# Side-chain substitutions in a minibinder against the Obg domain

The target is the Obg domain of the putative GTPase Obg from Paulinella chromatophora. The binding site combines strands, which expose hydrophobic side chains and backbone hydrogen-bonding groups, with glycine-rich loops that carry several charged residues.

Target sequence: MQFIDQARIMVYAGRGGDGIVAFRREKYVPAGGPSGGDGGRGGNVIFEADSNLQTLLDFKYKRIFYAEDGNRGGPNRCSGVSGSNLVIKVPCGTEVRHLGSGILLGDLTEPSQQLMIAFGGRGGLGNAHYLSNRNRVPEKFTLGREGEEWPLQLELKLL

The binder has 69 residues and forms two helices joined by an acidic loop.

Starting sequence: NEEAIRAVENKINAVYAKAQQANQAIQDYEADNGGDNDDDDEIQALYKRYRQLLLQLVALKYKLKRLQQ

Predicted structure:
């Protein structure tokens, strides 16, 4: 075998950011209304076929990949910024397999073809979502969710 | 138990074809909508379907391995 045609990698999609608890500060009002914003979504992990790549050599040296986490929510119903997706470029002809089971998850054959593998976690909800007639000053929020993780085997098919 | 193995193999092929279609649907949606990262309900439903199909593939492969032992 003359080329690097297999690699084992681990990919982590981004975690969602937490929601927060915040209240508006208004003159002459003992308790302002809830204003906590939601967390942003974590970034996804996407593979993209690149016709300028001919080998999996880059994956010999970098084997762990993280998409960006979403940011925490802010006051005044300000949502956290969602994390950027991570695009991993691979040669055309690359198969993406789940490492543990060996099942084929996708096959990147055409230039610029994309395969989404790991989904970012959803952002948490801020206290502004929990305003109700029963509770005008909610202190509830939710945490961001973890992103997916996938152990993968990359295999480059030779002609 | 060749009939059971064949049935799981056929299911894997069917689910993989659906997963390829689901992945393409996501890309088509993003191309039509400028590839924005808005978390609208339609793109979220496409993500959920695709994720479920990928997880189903993994489960089916482990089932196949157990039948082949």
């Amino acid at each position: 075998m003359q080329f690097i045609d297999q690699a084992r990698i681990m990919v982590y999609a981004g975690r969602g950011g937490d929601g927060i608890v915040a209240f508006r500060r208004e003159k002459y009002v003992p308790a302002g209304g809830p204003s906590g914003g939601d967390g942003g979504r974590g970034g996804n992990v996407i593979f993209e076929a690149d016709s300028n790549l001919q080998t999996l050599l880059d994956f010999k040296y970098k084997r762990i990949f993280y998409a960006e986490d979403g940011n925490r929510g802010g006051p005044n119903r300000c949502s956290g910024v969602s994390g950027s997706n991570l695009v991993i470029k691979v040669p055309c002809g690359t198969e993406v397999r789940h490492l543990g089971s060996g099942i084929l998850l996708g096959d990147l054959t055409e230039p610029s073809q994309q395969l989404m593998i790991a989904f970012g976690g959803r952002g948490g909800l801020g206290n502004a979502h929990y305003l109700s007639n029963r509770n005008r000053v909610p202190e509830k929020f939710t945490l961001g969710r973890e992103g997916e993780e996938w152990p993968l085997q990359l295999e480059l098919k030779l002609l | 138990n060749e009939e059971a193995i064949r049935a799981v193999e056929n299911k894997i092929n069917a689910v993989y074809a659906k997963a390829q279609q689901a992945n393409q649907a996501i890309q088509d949606y993003e191309a039509d909508n400028g590839g924005d990262n808005d978390d609208d309900d339609e793109i979220q439903a496409l993500y959920k379907r695709y994720r479920q199909l990928l997880l189903q593939l993994v489960a089916l492969k482990y089932k196949l391995k157990r039948l082949q032992q």

Each round applies substitutions to the best binder so far, called the current lead. All structures and changes in binding are computed, not measured.

Initially, the binder's first helix lays Tyr16 against target residues 104–106, while its Asn23 hydrogen-bonds to the backbone of target Gln114 and Met116. The second helix runs from target Phe119 past Trp150 to Ser101.

## Round 1: Tyr47→Met and Lys65→Phe

In the binder's second helix, Tyr47 rests against target Met116 and Phe119, and Lys65 hydrogen-bonds to the backbone of target Ser101. With both substitutions, the binder should bind about as avidly as the starting design, which remains the current lead.

The pose shifts, with Met47 keeping target Phe119 and Phe65 finding no steady partner. New backbone hydrogen bonds from binder Tyr16 and Gln20 may offset the losses.

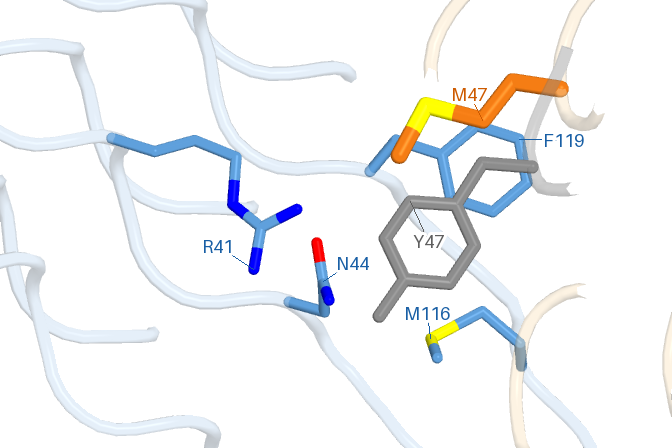
Tyr47→Met, with the old side chain in gray, the new in orange, and target Arg41, Asn44, Met116 and Phe119 in blue. These views use one predicted model apiece and draw its polar contacts as dashes; the text follows the consensus of the predictions, so the two can differ.

## Round 2: Tyr47→Lys

The same tyrosine, over target Met116 and Phe119, now becomes a flexible, positively charged lysine. Engagement with the target likely intensifies, and this variant becomes the current lead.

Lys47 still meets target Phe119. Binder Tyr16 and Gln20 gain hydrogen bonds to the target backbone, and binder Glu30 forms a salt bridge with target Arg41. Removing the ring may let the helices settle differently, though those hydrogen bonds also appear in round 1 and cannot be the whole explanation.

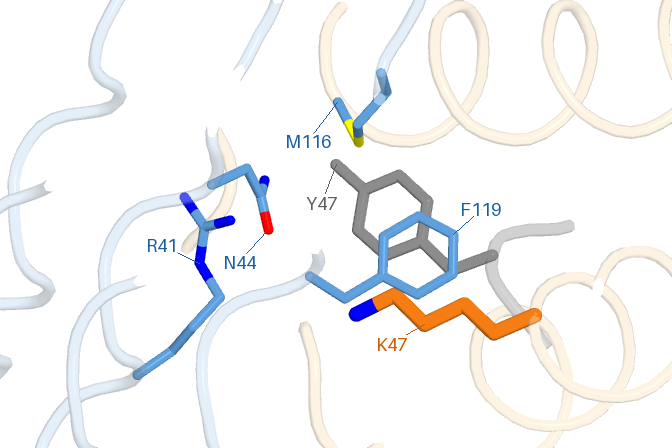
Tyr47→Lys beside target Arg41, Asn44, Met116 and Phe119.

## Round 3: Gln27→Leu, Asp39→Gln, Arg51→Lys and Val58→Ala

Binder Gln27 hydrogen-bonds to the backbone of target Gln114, Asp39 and Arg51 pair with target Arg122 and Glu148 respectively, and Val58 touches target Ser101 and Ile103. Predicted affinity is similar to that of the current lead, which stays.

Leu27 reaches target Ile46, but Lys51 loses target Trp150, Gln39 trades a salt bridge for hydrogen bonds, and Ala58 only grazes its neighbors. Gains and losses may cancel.

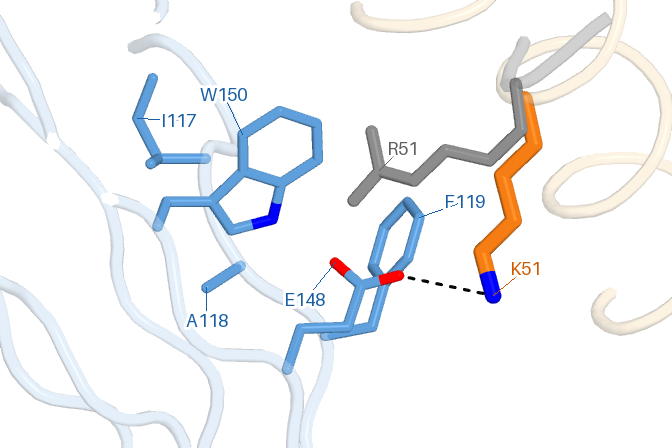
Arg51→Lys beside target Ile117, Phe119, Glu148 and Trp150.

## Round 4: Val8→Thr and Gln27→Leu

In the first helix, Val8 has no steady target contact, while Gln27 lies against target Gln114 and Met116. The pair is predicted to make a slightly better binder, and both substitutions are carried forward.

Leu27 gives up a backbone hydrogen bond but adds target Ile46 and Leu115 to its contacts. Since Thr8 stays off the interface, leucine's fit to this hydrophobic patch is the likelier cause, although it is not tested alone.

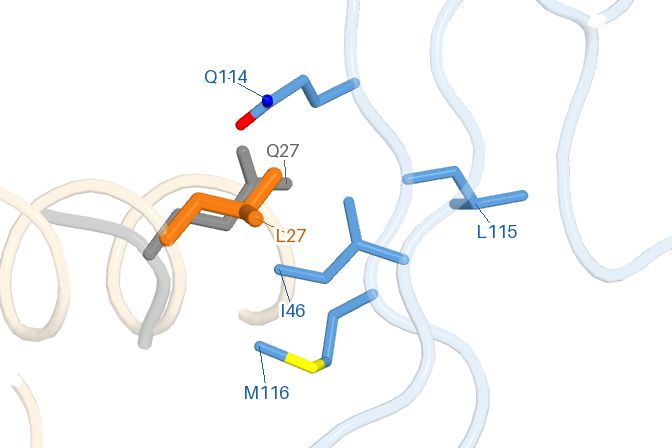
Gln27→Leu among target Ile46, Gln114, Leu115 and Met116.

## Round 5: Lys47→Val and Val58→Ile

Binder Lys47 lies on target Phe119 near Arg41, and binder Val58 meets target Ser101 and Ile103. This variant is modelled as a weaker binder than the current lead and is set aside.

Both new residues keep their packing partners, but the first helix loses contacts with target Gly106, Leu115 and Phe119. A short, branched valine at position 47 may seat the helices less well, despite removing a positive charge near target Arg41.

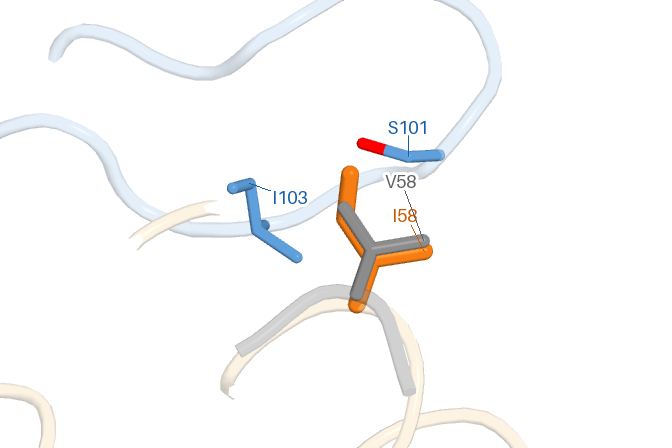
Val58→Ile beside target Ser101 and Ile103.

## Round 6: Glu30→Ile

Glu30, late in the first helix, forms a salt bridge with target Arg41 and a hydrogen bond with target Asn44. Swapped into the current lead, isoleucine is not expected to alter binding appreciably and is not adopted.

Ile30 only brushes the target, and binder Arg51 loses its bridge to target Glu148. Binder Asp36 takes over the pairing with target Arg41, suggesting that the acidic loop can compensate.

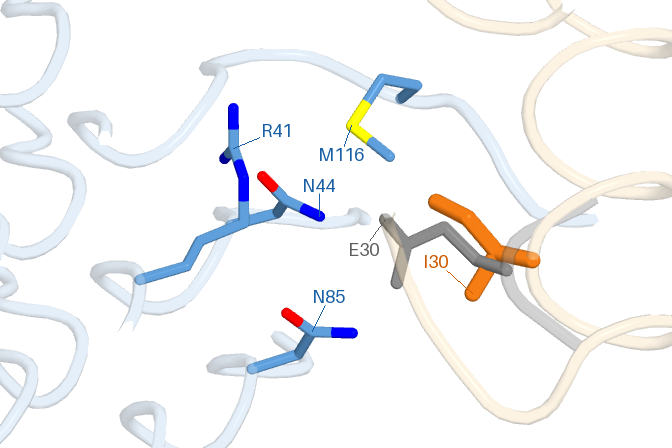
Glu30→Ile near target Arg41, Asn44, Asn85 and Met116.

## Round 7: Lys18→Gln, Ile26→Val, Asp39→Arg and Val58→Ile

Binder Lys18 is off the interface, Ile26 covers target Met116 and Phe119, Asp39 pairs with target Arg122, and Val58 touches target Ser101 and Ile103. The variant should bind about as avidly as the current lead, which is retained.

Val26 and Ile58 keep the same partners, and Gln18 has none. Arg39 pairs with target Asp38 and hydrogen-bonds to the backbone of target Gly39, Gly123 and Gly124, but repulsion from target Arg122 may cancel the benefit.

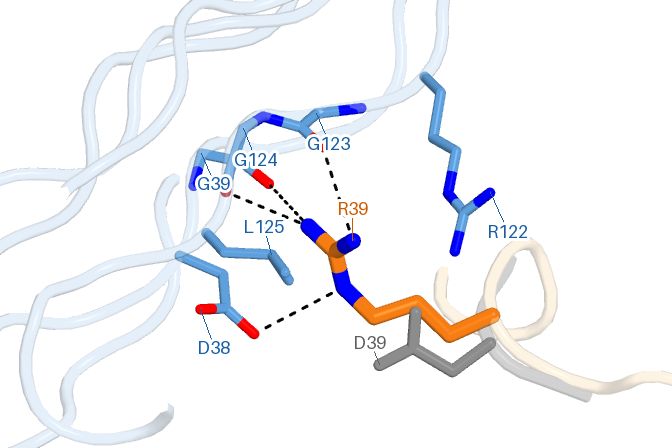
Asp39→Arg among target Asp38, Gly39, Arg122, Gly123 and Gly124.

## Round 8: Asp39→Arg and Val58→Ile

Two of those substitutions return, replacing the loop aspartate paired with target Arg122 and the valine beside target Ser101 and Ile103. Engagement likely remains steady, so the current lead stands.

Arg39 again bridges to target Asp38 while sitting near target Arg122, and Ile58 finds no new partner. Reversing the charge appears to exchange one workable pairing for another.

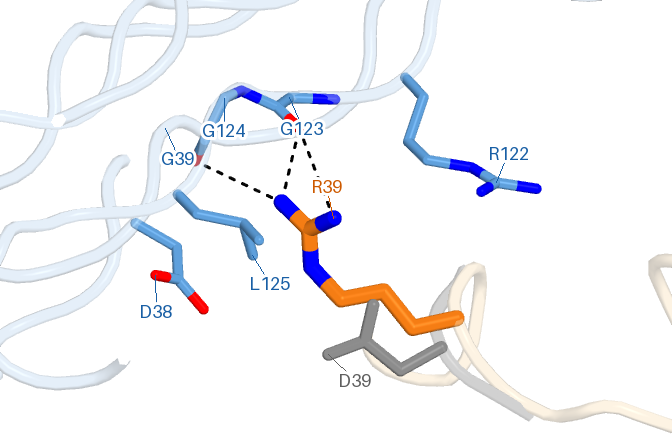
Asp39→Arg beside target Asp38, Arg122 and Leu125.

## Round 9: Arg51→Val and Lys61→Tyr

Binder Arg51 bridges to target Glu148, bonds to the backbone of target Ile117, and touches target Phe119 and Trp150. Binder Lys61 rests on target Gly102 and Ile103. Computed affinity is similar, and neither substitution is kept.

Val51 loses steady contact altogether, while Tyr61 adds a hydrogen bond to the backbone of target Leu104. Either tyrosine compensates, or the arginine matters less than its contacts suggest.

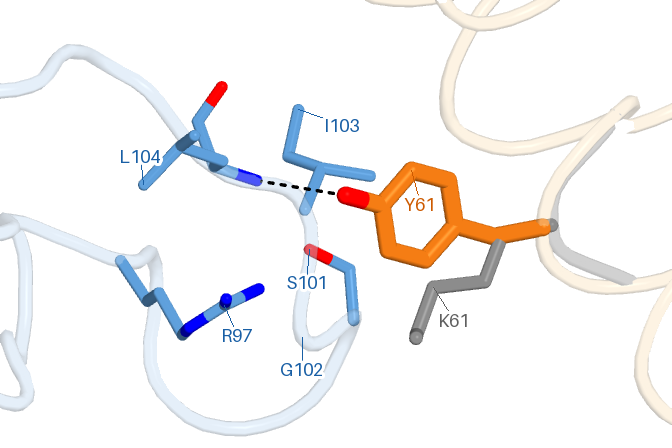
Lys61→Tyr beside target Gly102, Ile103 and Leu104.

## Round 10: Asn13→Lys and Asp39→Arg

Asn13 in the first helix has no steady partner, and Asp39 in the loop pairs with target Arg122. These substitutions are predicted to leave binding essentially unchanged, and the current lead stays.

Lys13 remains off the interface. Arg39 again meets both target Asp38 and target Arg122, consistent with an even electrostatic trade.

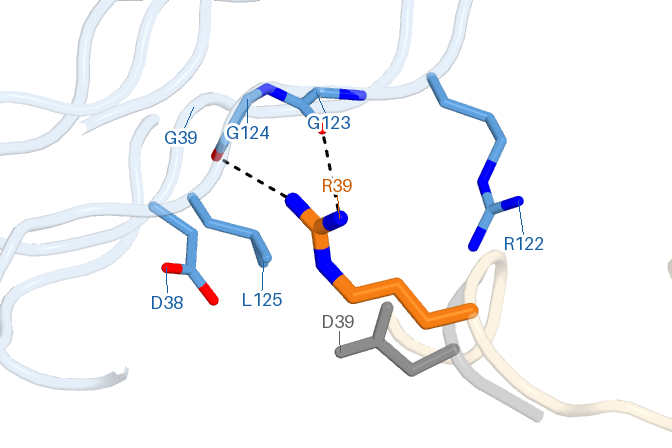
Asp39→Arg near target Asp38, Arg122, Gly123 and Gly124.

## Round 11: Asp36→Leu and Lys47→Trp

Binder Asp36 makes no lasting contact, while Lys47 lies against target Phe119. The variant is expected to be a weaker binder than the current lead and is dropped.

Both new side chains press against target Arg41 and Phe119. Meanwhile binder Glu30 and Asp38 lose target Arg41, and binder Ile26 loses target Met116. The added hydrophobic bulk may displace its neighbors, though either substitution could be responsible.

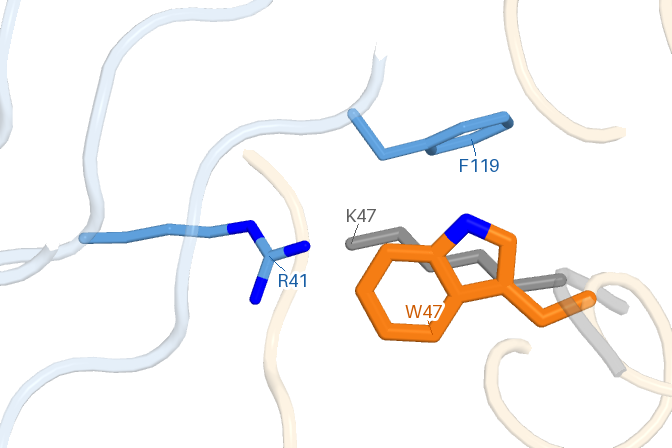
Lys47→Trp beside target Arg41 and Phe119.

## Round 12: Glu30→Ile and Asp38→Ala

Both of these binder acids meet target Arg41, Glu30 through a salt bridge. Replacing them is not predicted to alter binding much, and the current lead is retained.

Ile30 makes only glancing contact, but the backbones of binder Asn37 and Ala38 now hydrogen-bond to target Arg41. That arginine seems able to accept backbone partners in place of a carboxylate.

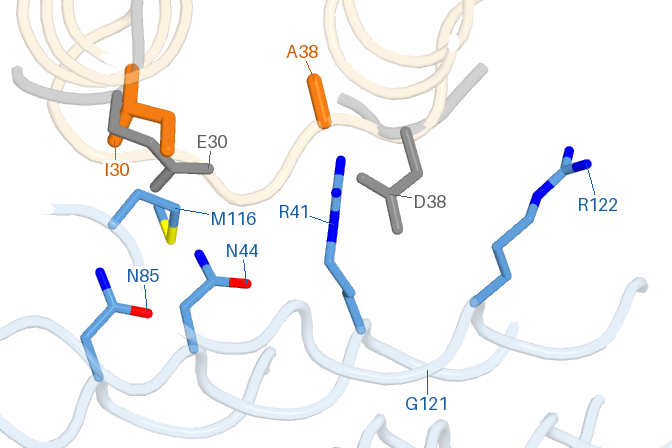
Glu30→Ile and Asp38→Ala near target Arg41, Asn44, Met116 and Arg122.

## Round 13: Asp39→Arg, Tyr50→His, Leu54→Phe and Val58→Ile

Binder Asp39 pairs with target Arg122. Along the second helix, Tyr50 touches target Phe119, Leu54 target Ile103 and Leu105, and Val58 target Ser101 and Ile103. This variant should bind slightly more avidly, and all four substitutions enter the current lead.

Phe54 spans target Leu105, Ile117 and Trp150, and Ile58 moves onto target His98 and Trp150. His50 keeps target Phe119, while Arg39 pairs with target Asp38. Because Arg39 and Ile58 together are neutral in round 8, the gain probably involves Phe54 or His50, perhaps through fuller packing around the tryptophan.

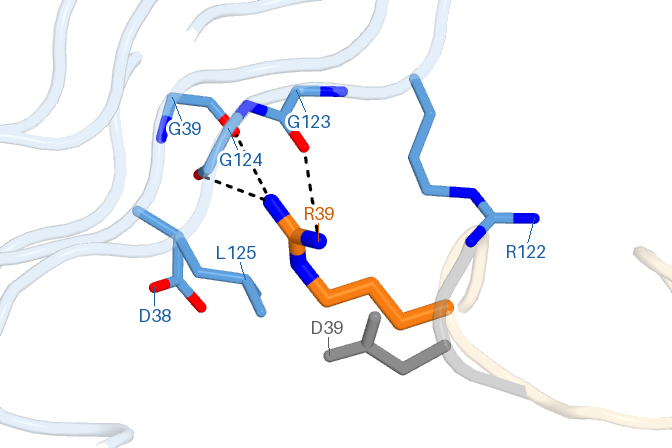
Asp39→Arg among target Asp38, Gly39, Gly123, Gly124 and Leu125.

## Round 14: Ile26→Val and Glu30→Ile

In the first helix, Ile26 covers target Met116 and Phe119, and Glu30 bridges to target Arg41. Engagement likely intensifies slightly, and both substitutions are carried forward.

Val26 keeps its partners, and Ile30 skims target Met116. Binder Asn23 regains its bond to the backbone of target Gln114, and the backbone of binder Asp36 bonds to target Arg41. Both substitutions appear earlier in neutral variants, so the benefit may depend on their pairing or on the changed surroundings.

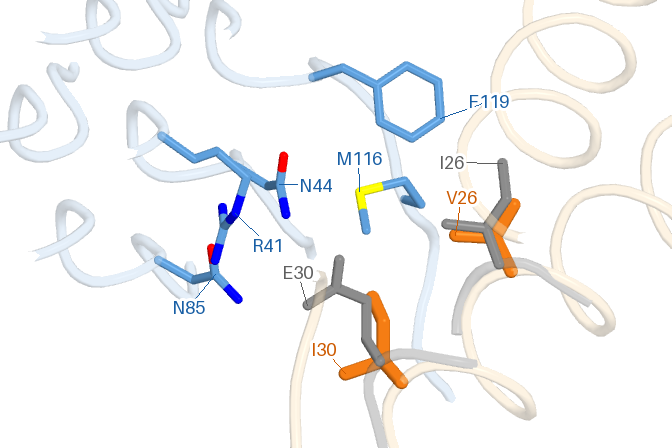
Ile26→Val and Glu30→Ile near target Arg41, Met116 and Phe119.

## Round 15: Gln20→Ala, Asn23→Lys, Ile58→Tyr and Lys61→Gln

Binder Gln20 and Asn23 hydrogen-bond to the target backbone at Leu105, Gln114 and Met116. Ile58 lies against target His98 and Trp150, and Lys61 against target Ser101 and Ile103. Predicted affinity is far lower, and the variant is discarded.

The binder can no longer be placed reliably, so its new contacts are unknown. Losing the amides that grip the backbone is a plausible cause, as is crowding by Tyr58.

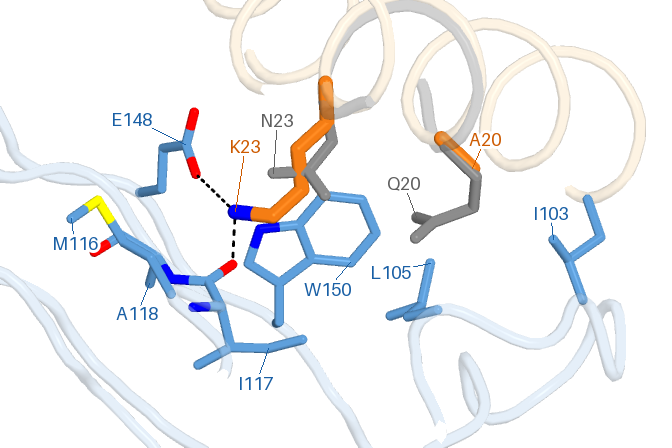
Asn23→Lys and Gln20→Ala, with the old binder laid onto the new pose, near target Leu105, Met116, Ile117 and Trp150.

## Round 16: Tyr16→His, Asp38→Tyr, His50→Trp and Arg51→Lys

Binder Tyr16 covers target residues 104–106, and binder Asp38 sits against target Arg41 and Arg122. His50 and Arg51 bond to the backbone of target Met116 and Ile117 respectively. The variant is modelled as a far weaker binder, leaving the current lead in place.

His16 keeps only target Leu104, while Tyr38 lies along the target loops. Trp50 and Lys51 lack their predecessors' backbone bonds, and binder Gln20 and Asn23 lose theirs to target Leu105 and Gln114. The altered ring sizes may pull this network out of alignment.

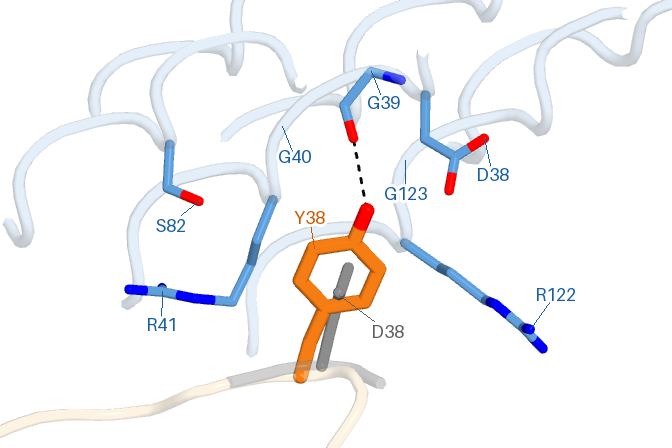
Binder Asp38→Tyr among target Gly39, Gly40, Arg41, Arg122 and Gly123.

## Round 17: Val26→Trp and Tyr62→Asn

Binder Val26 touches target Met116 and Phe119, while Tyr62 lies over target Gly100 and Ser101. The pair is predicted to leave binding about the same and is not adopted.

Trp26 extends to target Asn44 and Ile46, whereas Asn62 hardly reaches target Ser101. Added packing at one end may balance the loss at the other.

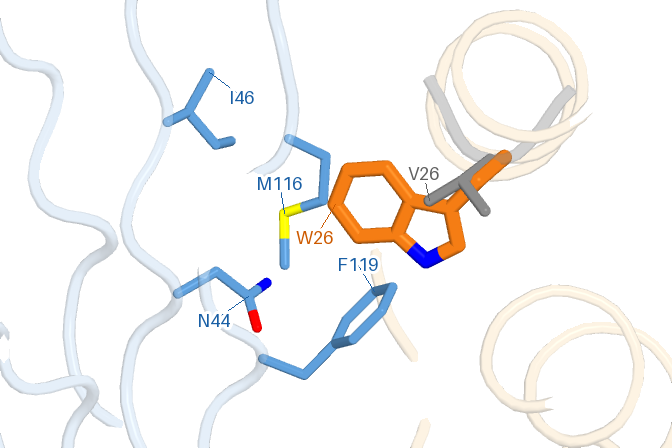
Val26→Trp beside target Asn44, Ile46, Met116 and Phe119.

## Round 18: Asp36→Glu and Arg39→Tyr

In the binder's loop, Asp36 pairs with target Arg41, and Arg39 with target Asp38. These substitutions are not expected to change binding appreciably, so the current lead stays.

Glu36 preserves its salt bridge, and Tyr39 hydrogen-bonds to target Asp38 while touching target Leu125. The loop appears to tolerate several polar arrangements.

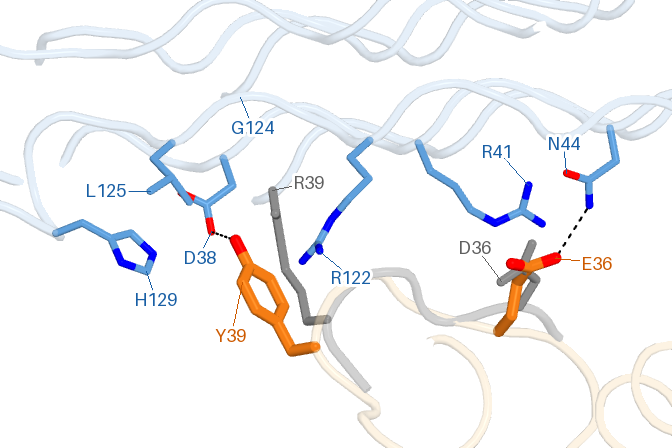
Arg39→Tyr and Asp36→Glu near target Asp38, Arg41, Asn44 and Leu125.

## Round 19: Asn10→Asp and Lys61→Gln

Binder Asn10 is off the interface, and Lys61 leans on target Ser101 and Ile103. The variant should bind about as avidly as the current lead and is not kept.

Asp10 finds no partner, and Gln61 keeps the lysine's contacts, suggesting that this position does not need a positive charge.

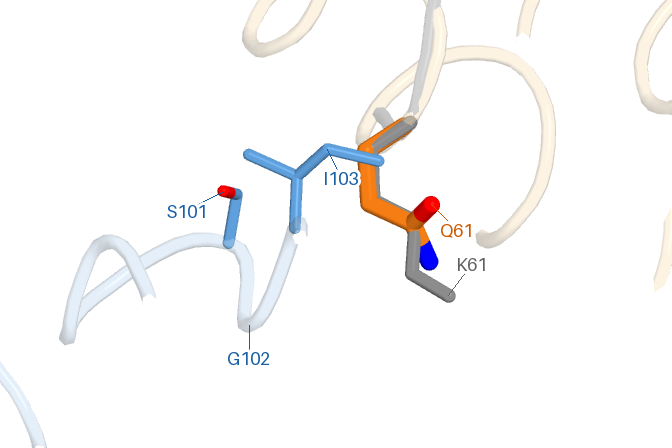
Lys61→Gln beside target Ser101, Gly102 and Ile103.

## The final design

The best design comes from round 14. It carries Val8→Thr, Ile26→Val, Gln27→Leu, Glu30→Ile, Asp39→Arg, Tyr47→Lys, Tyr50→His, Leu54→Phe and Val58→Ile. It is predicted to bind far better than the start, with a confidently modelled interface.

Final sequence: NEEAIRATENKINAVYAKAQQANQAVLDYIADNGGDNDRDDEIQALKKRHRQLFLQLIALKYKLKRLQQ

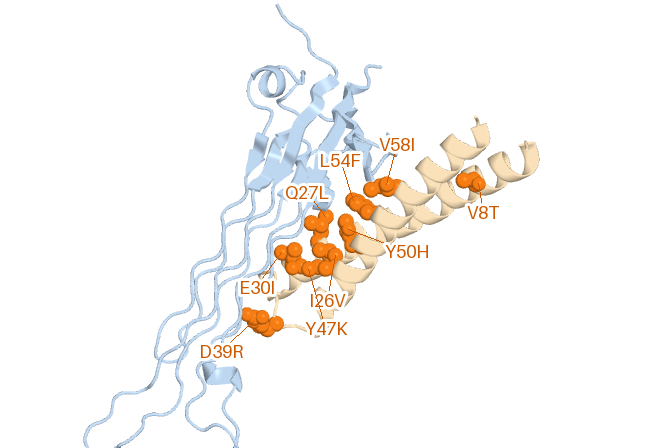
The final complex, with the target in pale blue, the binder in pale orange, and side chains that differ from the start as orange spheres.

## What this target wants from a binder

The predictions favor hydrogen bonds to the target's exposed backbone, flanked by hydrophobic packing. Binder Gln20, Asn23, His50 and Arg51 supply those bonds along the strands, while Tyr16 covers target residues 104–106. Nonpolar residues at binder positions 26 and 27 suit the patch around target Met116, and an aromatic at 54 with an aliphatic at 58 suits target Trp150. At binder position 47, beside target Phe119, flexible lysine fares best and gives the only gain traced to a single substitution.

The binder's loop and position 61 appear more permissive, and extra contacts there need not improve predicted binding. The predictions argue against valine at 47, hydrophobic bulk at both 36 and 47, and above all combinations that disturb the backbone bonds of Gln20 and Asn23, although each warning rests on variants with more than one substitution.